Target sequence: MEQIYDGNERKCGYMKNNIIYDKHGRKKGFIHDNVIFDKHCNPIAYVEDNMLFDMHGCPLGFIHGWEIYDMEGKRVGKVNSSWAGLLAAAGLIYLLGGFGGYGYRYGYGYGYGYGYGYNPFFGGYFW

Starting binder sequence: PPPPPPPPAARRLLQALYHMLMAFENKSDSELVEELEELIEEYEDNNHDPAIYERIKKVLRKLIQ

In silico complex, binder last:
């Protein structure tokens, strides 16, 4: 089991057997081969060369050591011991809206991440 | 030398799907595994059509529960 911490070093979930859980033990997704999936098996993000991308190829953030940063260089999460745990942390934090300001889960309101999570080429989210 | 550019999202997904298929072989319902293999091949052959991925997703949910 890998404990997941947010940018304030508070526990926000965990990974067990490559499955992502929130702090209440609810399954949020899973990890396979550097791709992060939600609980419905939608791919939501992937990692290449320690860089995190959404499935439209837009950068979300990056990994340095056991820590995860947004594209402005703010730490948004950390783990203690494993690469799979890092990916799980990135996935959980993305689902909680921790990258790029207003966040994925708070898609309500003005100022919501206009460039991230939306692909104007397809008129919406690609997956 | 500079780091290589990130691969397209669909290529990374395809690699992960084939790796999952290998992990399921001989460990899961053979009809589902065969269906998944056929769908992944169709996805690859049809320029990563999202409609085919919707079908992949349904089979994956049965295999990973």
């Amino acid at each position: 089991m890998e404990q997941i911490y947010d940018g304030n070093e508070r526990k926000c979930g965990y990974m067990k057997n490559n499955i992502i859980y929130d702090k209440h033990g609810r399954k949020k997704g899973f990890i396979h081969d550097n791709v992060i999936f939600d609980k419905h098996c939608n791919p939501i993000a992937y990692v290449e060369d320690n860089m995190l991308f959404d499935m439209h190829g837009c950068p979300l953030g990056f990994i340095h050591g056991w820590e995860i940063y947004d594209m402005e260089g703010k730490r948004v999460g950390k783990v203690n011991s494993s690469w799979a745990g890092l990916l799980a942390a990135a996935g959980l934090i993305y689902l909680l809206g921790g990258f790029g300001g207003y966040g994925y889960r708070y898609g309500y309101g003005y100022g919501y991440g206009y460039g991230y999570g939306y692909n104007p080429f397809f008129g919406g989210y690609f997956w | 030398p500079p780091p290589p550019p990130p691969p397209p999202a669909a290529r990374r997904l395809l690699q992960a799907l084939y790796h999952m298929l290998m992990a399921f072989e001989n460990k899961s319902d053979s009809e589902l595994v065969e269906e998944l293999e056929e769908l992944i091949e169709e996805y690859e052959d049809n320029n990563h059509d999202p409609a085919i991925y919707e079908r992949i997703k349904k089979v994956l949910r049965k295999l990973i529960q």

The target is a 5-fold beta-flower protein from Clostridium thermarum, possibly just one domain of it, and the binder is a helical miniprotein of 65 residues. The site spans several strands and their neighboring loops. The binder's first helix lies against the target's His32, Val35, Phe37, Pro43, Tyr46, Glu48 and Met55, while its third helix meets Phe30 and the loop from His40 to Pro43.

Every structure here, and every gain or loss in binding, is a computational estimate rather than a measurement. Each step alters the current lead, meaning the best design so far, and all substitutions are in the binder.

## Step 1: Ala9Asp

Against the starting design, the Ala9Asp variant loses on predicted affinity. Ala9, early in the first helix, rests on the target's Tyr46 and Met55, and with aspartate there the model finds no reliable binding pose. A carboxylate is costly to strip of water, and these largely nonpolar neighbors probably offer little in return. Alanine stays.

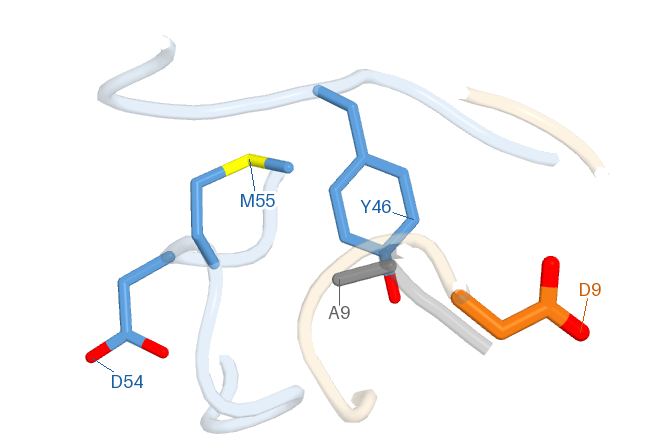
Ala9Asp near the target's Tyr46, Asp54 and Met55, with the old side chain in gray, the new one in orange and target residues in blue. Here and below, any dashes link polar atoms that lie close in one sampled model; the text counts only contacts that most of the models share.

## Step 2: Arg12Asp

With Arg12Asp, the modelled interaction is undermined. Arg12, a turn further along the helix, forms a salt bridge with the target's Glu48, whereas the variant cannot be placed with confidence. Reversing the charge likely turns attraction into repulsion, so the substitution is dropped.

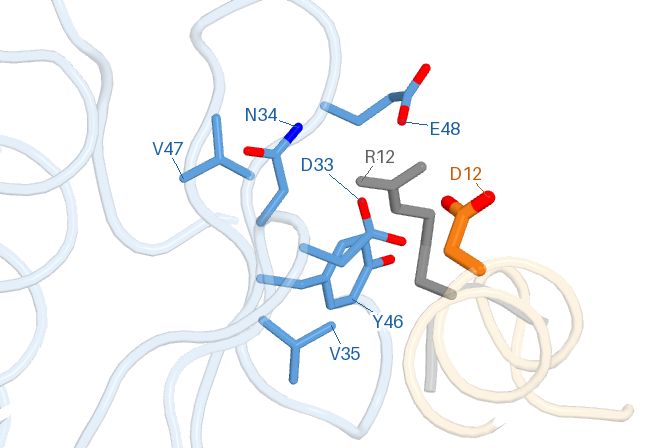
Arg12Asp with the target's Asn34, Tyr46 and Glu48.

## Step 3: Ala9Met, Ala10Tyr and Ala16Asn

For this binder, combining Ala9Met, Ala10Tyr and Ala16Asn is predicted to hinder binding. Ala9 touches the target's Tyr46 and Met55, Ala16 sits on Val35, and Ala10 has no consistent partner. No dependable pose emerges once all three are enlarged. Crowding is plausible, but the blame cannot be pinned on any one change, and none is kept.

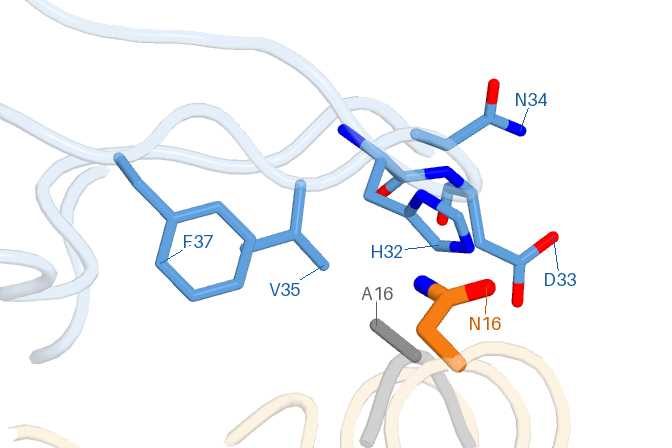
Ala16Asn among the target's His32, Val35 and Phe37.

## Step 4: Met20Leu, Lys57Val and Arg61Ala

When Met20Leu, Lys57Val and Arg61Ala enter the current lead, predicted binding is weakened. Met20 lies against the target's His32 and Phe37. On the third helix, Lys57 runs along Cys41 and Asn42 and hydrogen-bonds to the latter, while Arg61 bonds to the backbone of His40.

Valine and alanine side chains cannot make such bonds, and the variant's pose is uncertain. Any of the three changes could be responsible. The starting design remains the lead.

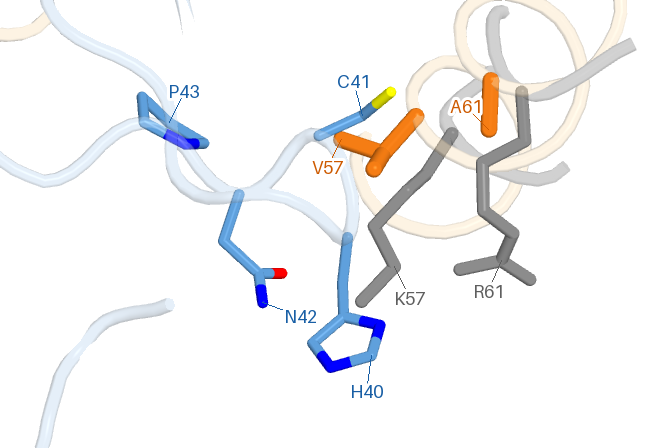
Lys57Val and Arg61Ala beside the target's loop from His40 to Pro43.

## Step 5: Arg12Tyr

Arg12Tyr, compared with the current lead, is predicted to enhance affinity. The salt bridge to the target's Glu48 gives way to a hydrogen bond with the same residue, and the tyrosine also presses against Asn34, Tyr46 and Glu48. A broad ring with a polar tip seems to suit this spot better than a positive charge does.

Elsewhere, the binder's Arg61 loses its bond to the target's His40, which suggests that bond is dispensable. Tyr12 is carried forward.

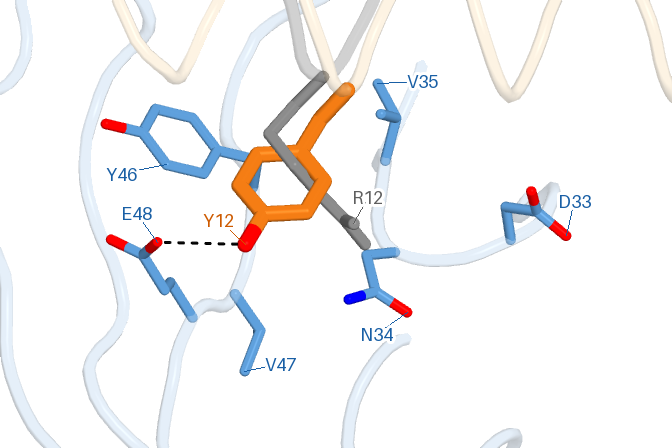
Arg12Tyr alongside the target's Asn34, Tyr46 and Glu48.

## Step 6: Leu13Glu, Ala16Val and Lys57Arg

Against the current lead, the variant with Leu13Glu, Ala16Val and Lys57Arg loses heavily on predicted affinity. In the lead, Leu13 covers the target's Phe37 and Pro43, Ala16 nestles among His32, Val35 and Phe37, and Lys57 holds Cys41 and Asn42.

The variant has no convincing pose. Charge on a nonpolar patch and branching in a snug space are both suspects, though this step cannot separate them from each other or from the arginine. All three are discarded.

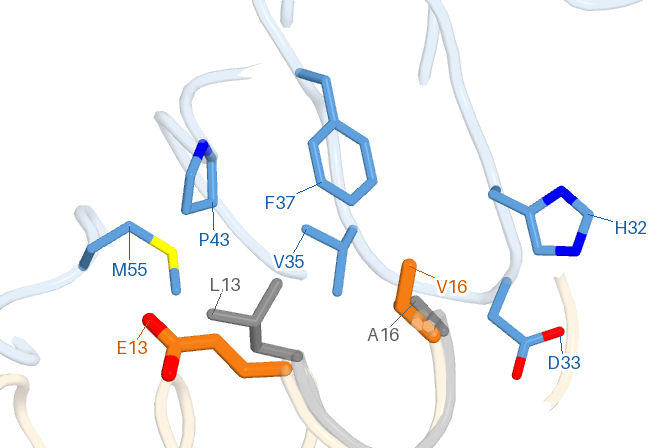
Ala16Val and Leu13Glu with the target's His32, Val35, Phe37 and Pro43.

## Step 7: Ala16Leu

With Ala16Leu alone, the computed interaction is severely undermined. Alanine's methyl group already reaches the target's His32, Val35 and Phe37, and leucine leaves the model without a trustworthy pose. The helix probably sits too close here for a larger side chain, which also fits the earlier variants containing asparagine or valine. Ala16 is retained.

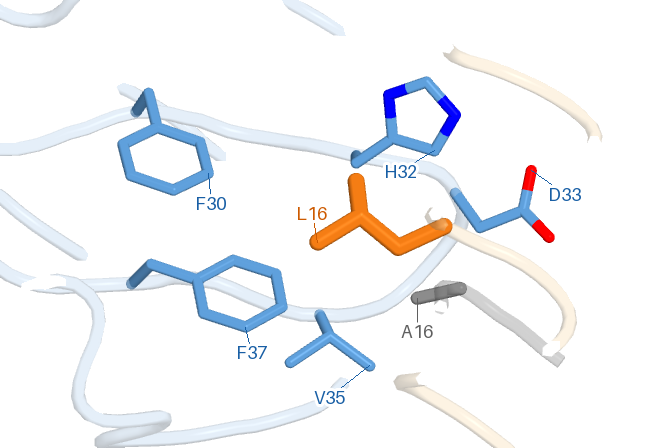
Ala16Leu facing the target's His32, Val35 and Phe37.

## Step 8: Pro6Glu

For this binder, Pro6Glu is expected to help binding. Position 6 lies in the proline-rich stretch before the first helix, and neither residue touches the target consistently. Further away, the binder's Ala16 gains contact with the target's Asp33, and Arg61 recovers its bond to the His40 backbone.

The effect appears indirect, and the contacts do not reveal how it arises. Glu6 joins the current lead.

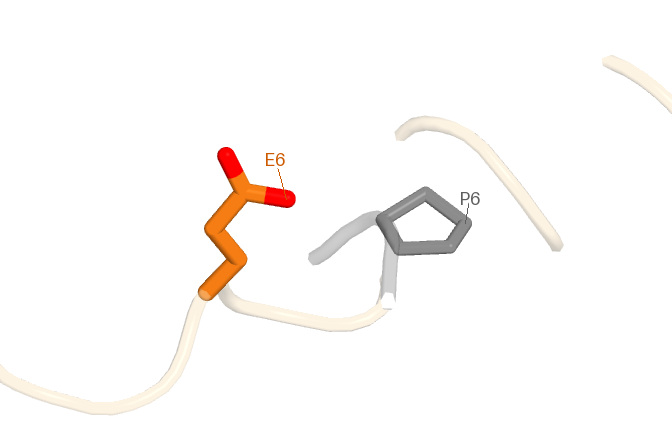
Pro6Glu, with no target residue close enough to be drawn.

## Step 9: Pro5Ala

When Pro5Ala is introduced into the current lead, modelled binding is greatly weakened. Neither proline nor alanine has a steady partner here, yet the binder shifts and its Ala16 loses touch with the target's Asp33. Proline restricts the backbone, so it may help position this segment, but local contacts leave the result unexplained. Pro5 stays.

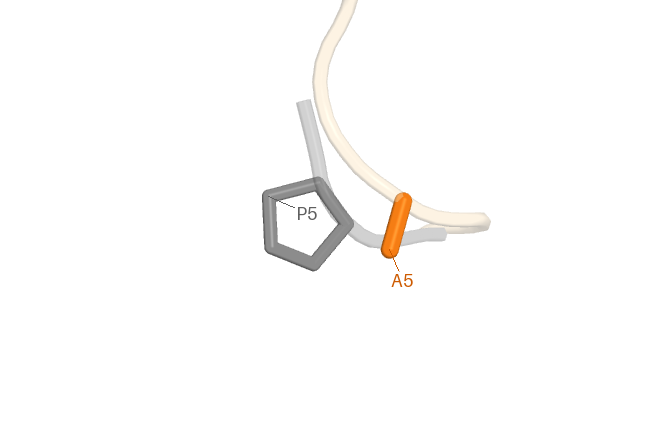
Pro5Ala, shown with no target residue in range.

## Step 10: Leu60Phe

Leu60Phe, compared with the current lead, is predicted to reduce affinity sharply. Leu60, on the third helix, leans on the target's Cys41, while the phenylalanine variant has no well-defined pose. Both side chains are hydrophobic, so the likely problem is the size and flat shape of the ring. Leucine is kept.

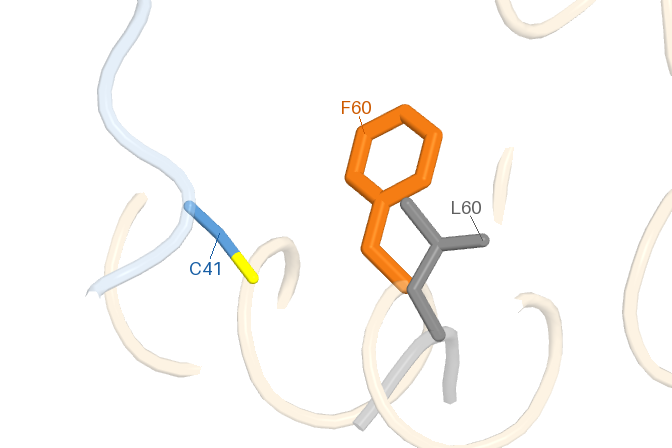
Leu60Phe next to the target's Cys41.

## Step 11: Tyr12Asp

Against the current lead, the Tyr12Asp variant loses by a wide margin on predicted affinity. It gives up the ring that lies against the target's Asn34, Tyr46 and Glu48, and no reliable pose remains. Aspartate has now fared poorly in place of both arginine and tyrosine, supporting the idea that Glu48 repels a negative charge here. Tyr12 stays in the lead.

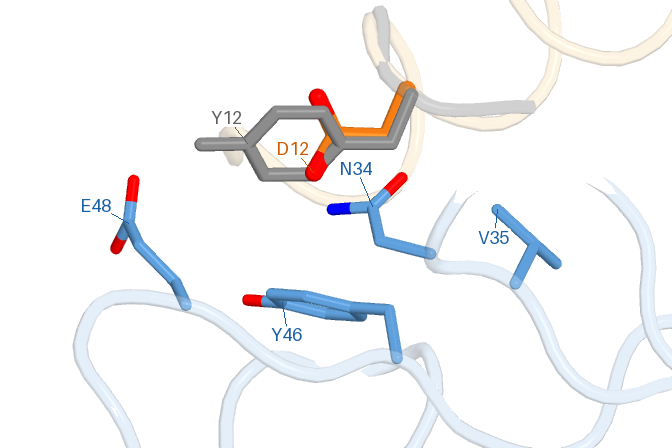
Tyr12Asp near the target's Asn34, Val35, Tyr46 and Glu48.

## Step 12: Leu17Phe

With Leu17Phe, the predicted interaction is badly undermined. Leu17, in the first helix, makes no lasting contact with the target, yet replacing it leaves the pose uncertain. The ring might disturb packing between the binder's own helices, although the interface contacts cannot tell us. The substitution is set aside.

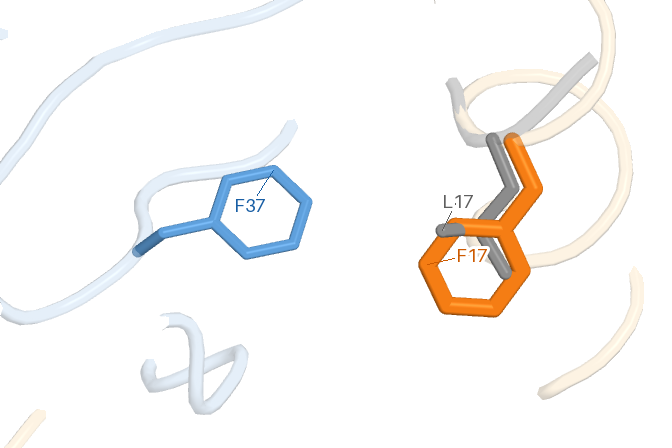
Leu17Phe and the target's Phe37.

## Step 13: Leu13Asp

For this binder, Leu13Asp is predicted to hinder binding strongly. Leucine provides a greasy partner for the target's Phe37 and Pro43, and the aspartate variant cannot be confidently docked. This patch seems to need nonpolar cover that a short, charged side chain cannot give, consistent with the variant containing Leu13Glu in step 6. Leu13 is retained.

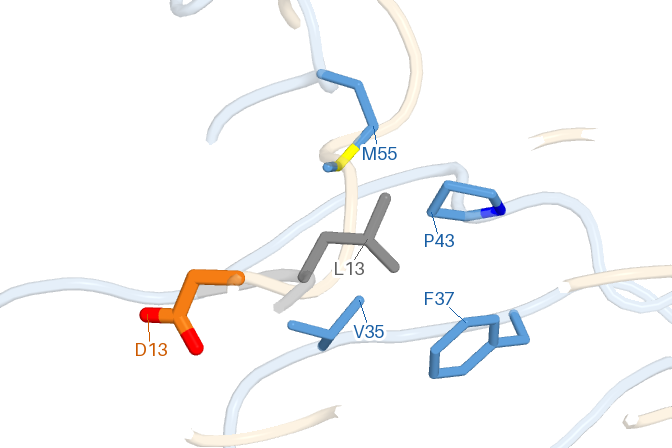
Leu13Asp over the target's Val35, Phe37, Pro43 and Met55.

## Step 14: Ala9Phe

When Ala9Phe is introduced into the current lead, computed binding is much weakened. Phenylalanine keeps alanine's contacts with the target's Tyr46 and Met55 and also reaches Pro43. However, the binder moves, and its Pro8 comes away from Tyr46.

Touching more of the target does not guarantee a better fit. Together with the aspartate and methionine variants, this suggests that position 9 has little spare room. Alanine stays.

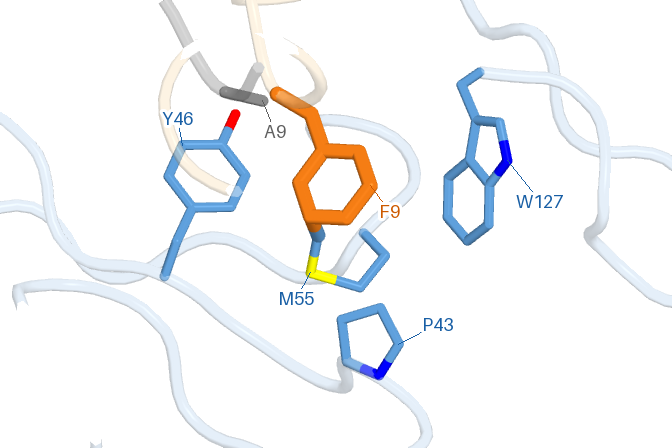
Ala9Phe among the target's Pro43, Tyr46, Met55 and Trp127.

## Step 15: Met20Leu

Met20Leu, compared with the current lead, is predicted to reduce affinity substantially. Methionine lies against the target's His32 and Phe37, and leucine yields no dependable pose. A flexible, unbranched chain may settle against these rings in a way that a branched one cannot. This substitution could also have contributed to the loss in step 4, and it is not kept.

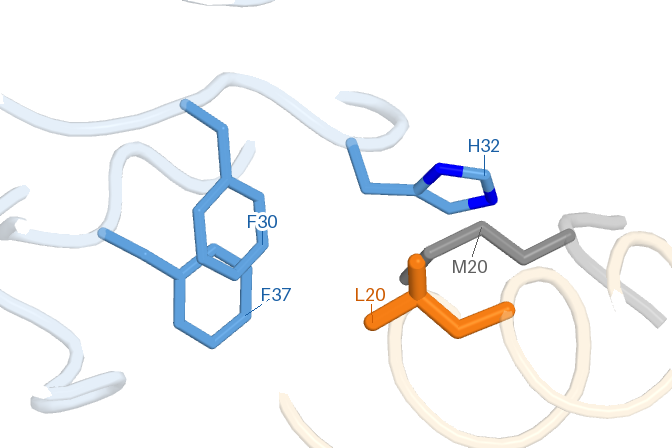
Met20Leu beside the target's Phe30, His32 and Phe37.

## Step 16: Tyr12His, His19Ser and Ile64Arg

Against the current lead, the variant with Tyr12His, His19Ser and Ile64Arg wins by a wide margin on predicted affinity. His12 still lies against the target's Tyr46 and Glu48, but its hydrogen bond goes to Asn34, whereas tyrosine's went to Glu48. At position 19, histidine touched and bonded to the target's Asp33, and the smaller serine bonds to both His32 and Asp33. Arg64 keeps isoleucine's contact with Phe30, though it brings a positive charge close to the target's Lys27.

The pose also shifts, with the binder's Ala16 leaving Asp33 and its Arg11 forming a salt bridge to Glu48. The reorganized polar contacts plausibly outweigh the repulsion, but no single substitution can be credited. All three are carried forward.

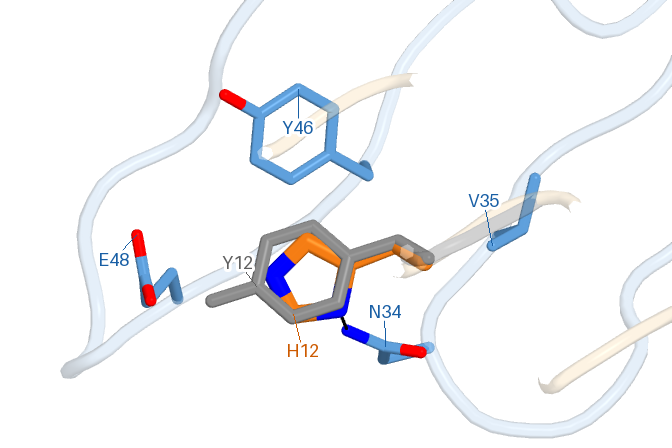
Tyr12His with the target's Asn34, Val35, Tyr46 and Glu48.

## What the target wants

The best design overall carries Pro6Glu, Arg12His, His19Ser and Ile64Arg relative to the start. It is predicted to bind far better, with a confidently modelled interface.

Final binder sequence: PPPPPEPPAARHLLQALYSMLMAFENKSDSELVEELEELIEEYEDNNHDPAIYERIKKVLRKLRQ

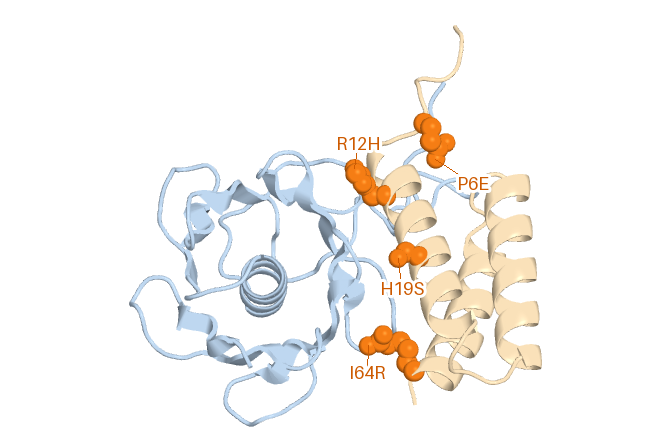
The final complex, with the target in pale blue, the binder in pale orange and side chains that differ from the start as orange spheres.

The predictions favor a close, nonpolar fit along the binder's first helix. That means small alanines at 9 and 16, facing the target's Tyr46, Met55 and Val35, leucine at 13 over Phe37, Pro43 and Phe122, and methionine at 20 against His32 and Phe37. Polar groups flank this strip. Position 12 suits a ring that can hydrogen-bond, and in the best design Arg11 pairs with the target's Glu48 while Ser19 bonds to His32 and Asp33.

On the third helix, the favored design uses Tyr53, Lys57 and Leu60 to hold the target's loop from Cys41 to Pro43, with Arg64 on Phe30. Of these, only Leu60 is tested alone. Away from the interface, the predictions prefer proline at 5 and glutamate at 6.

The changes they disfavor are aspartate at 9, 12 or 13, extra bulk at 9 or 16, phenylalanine at 17 or 60, and leucine in place of Met20.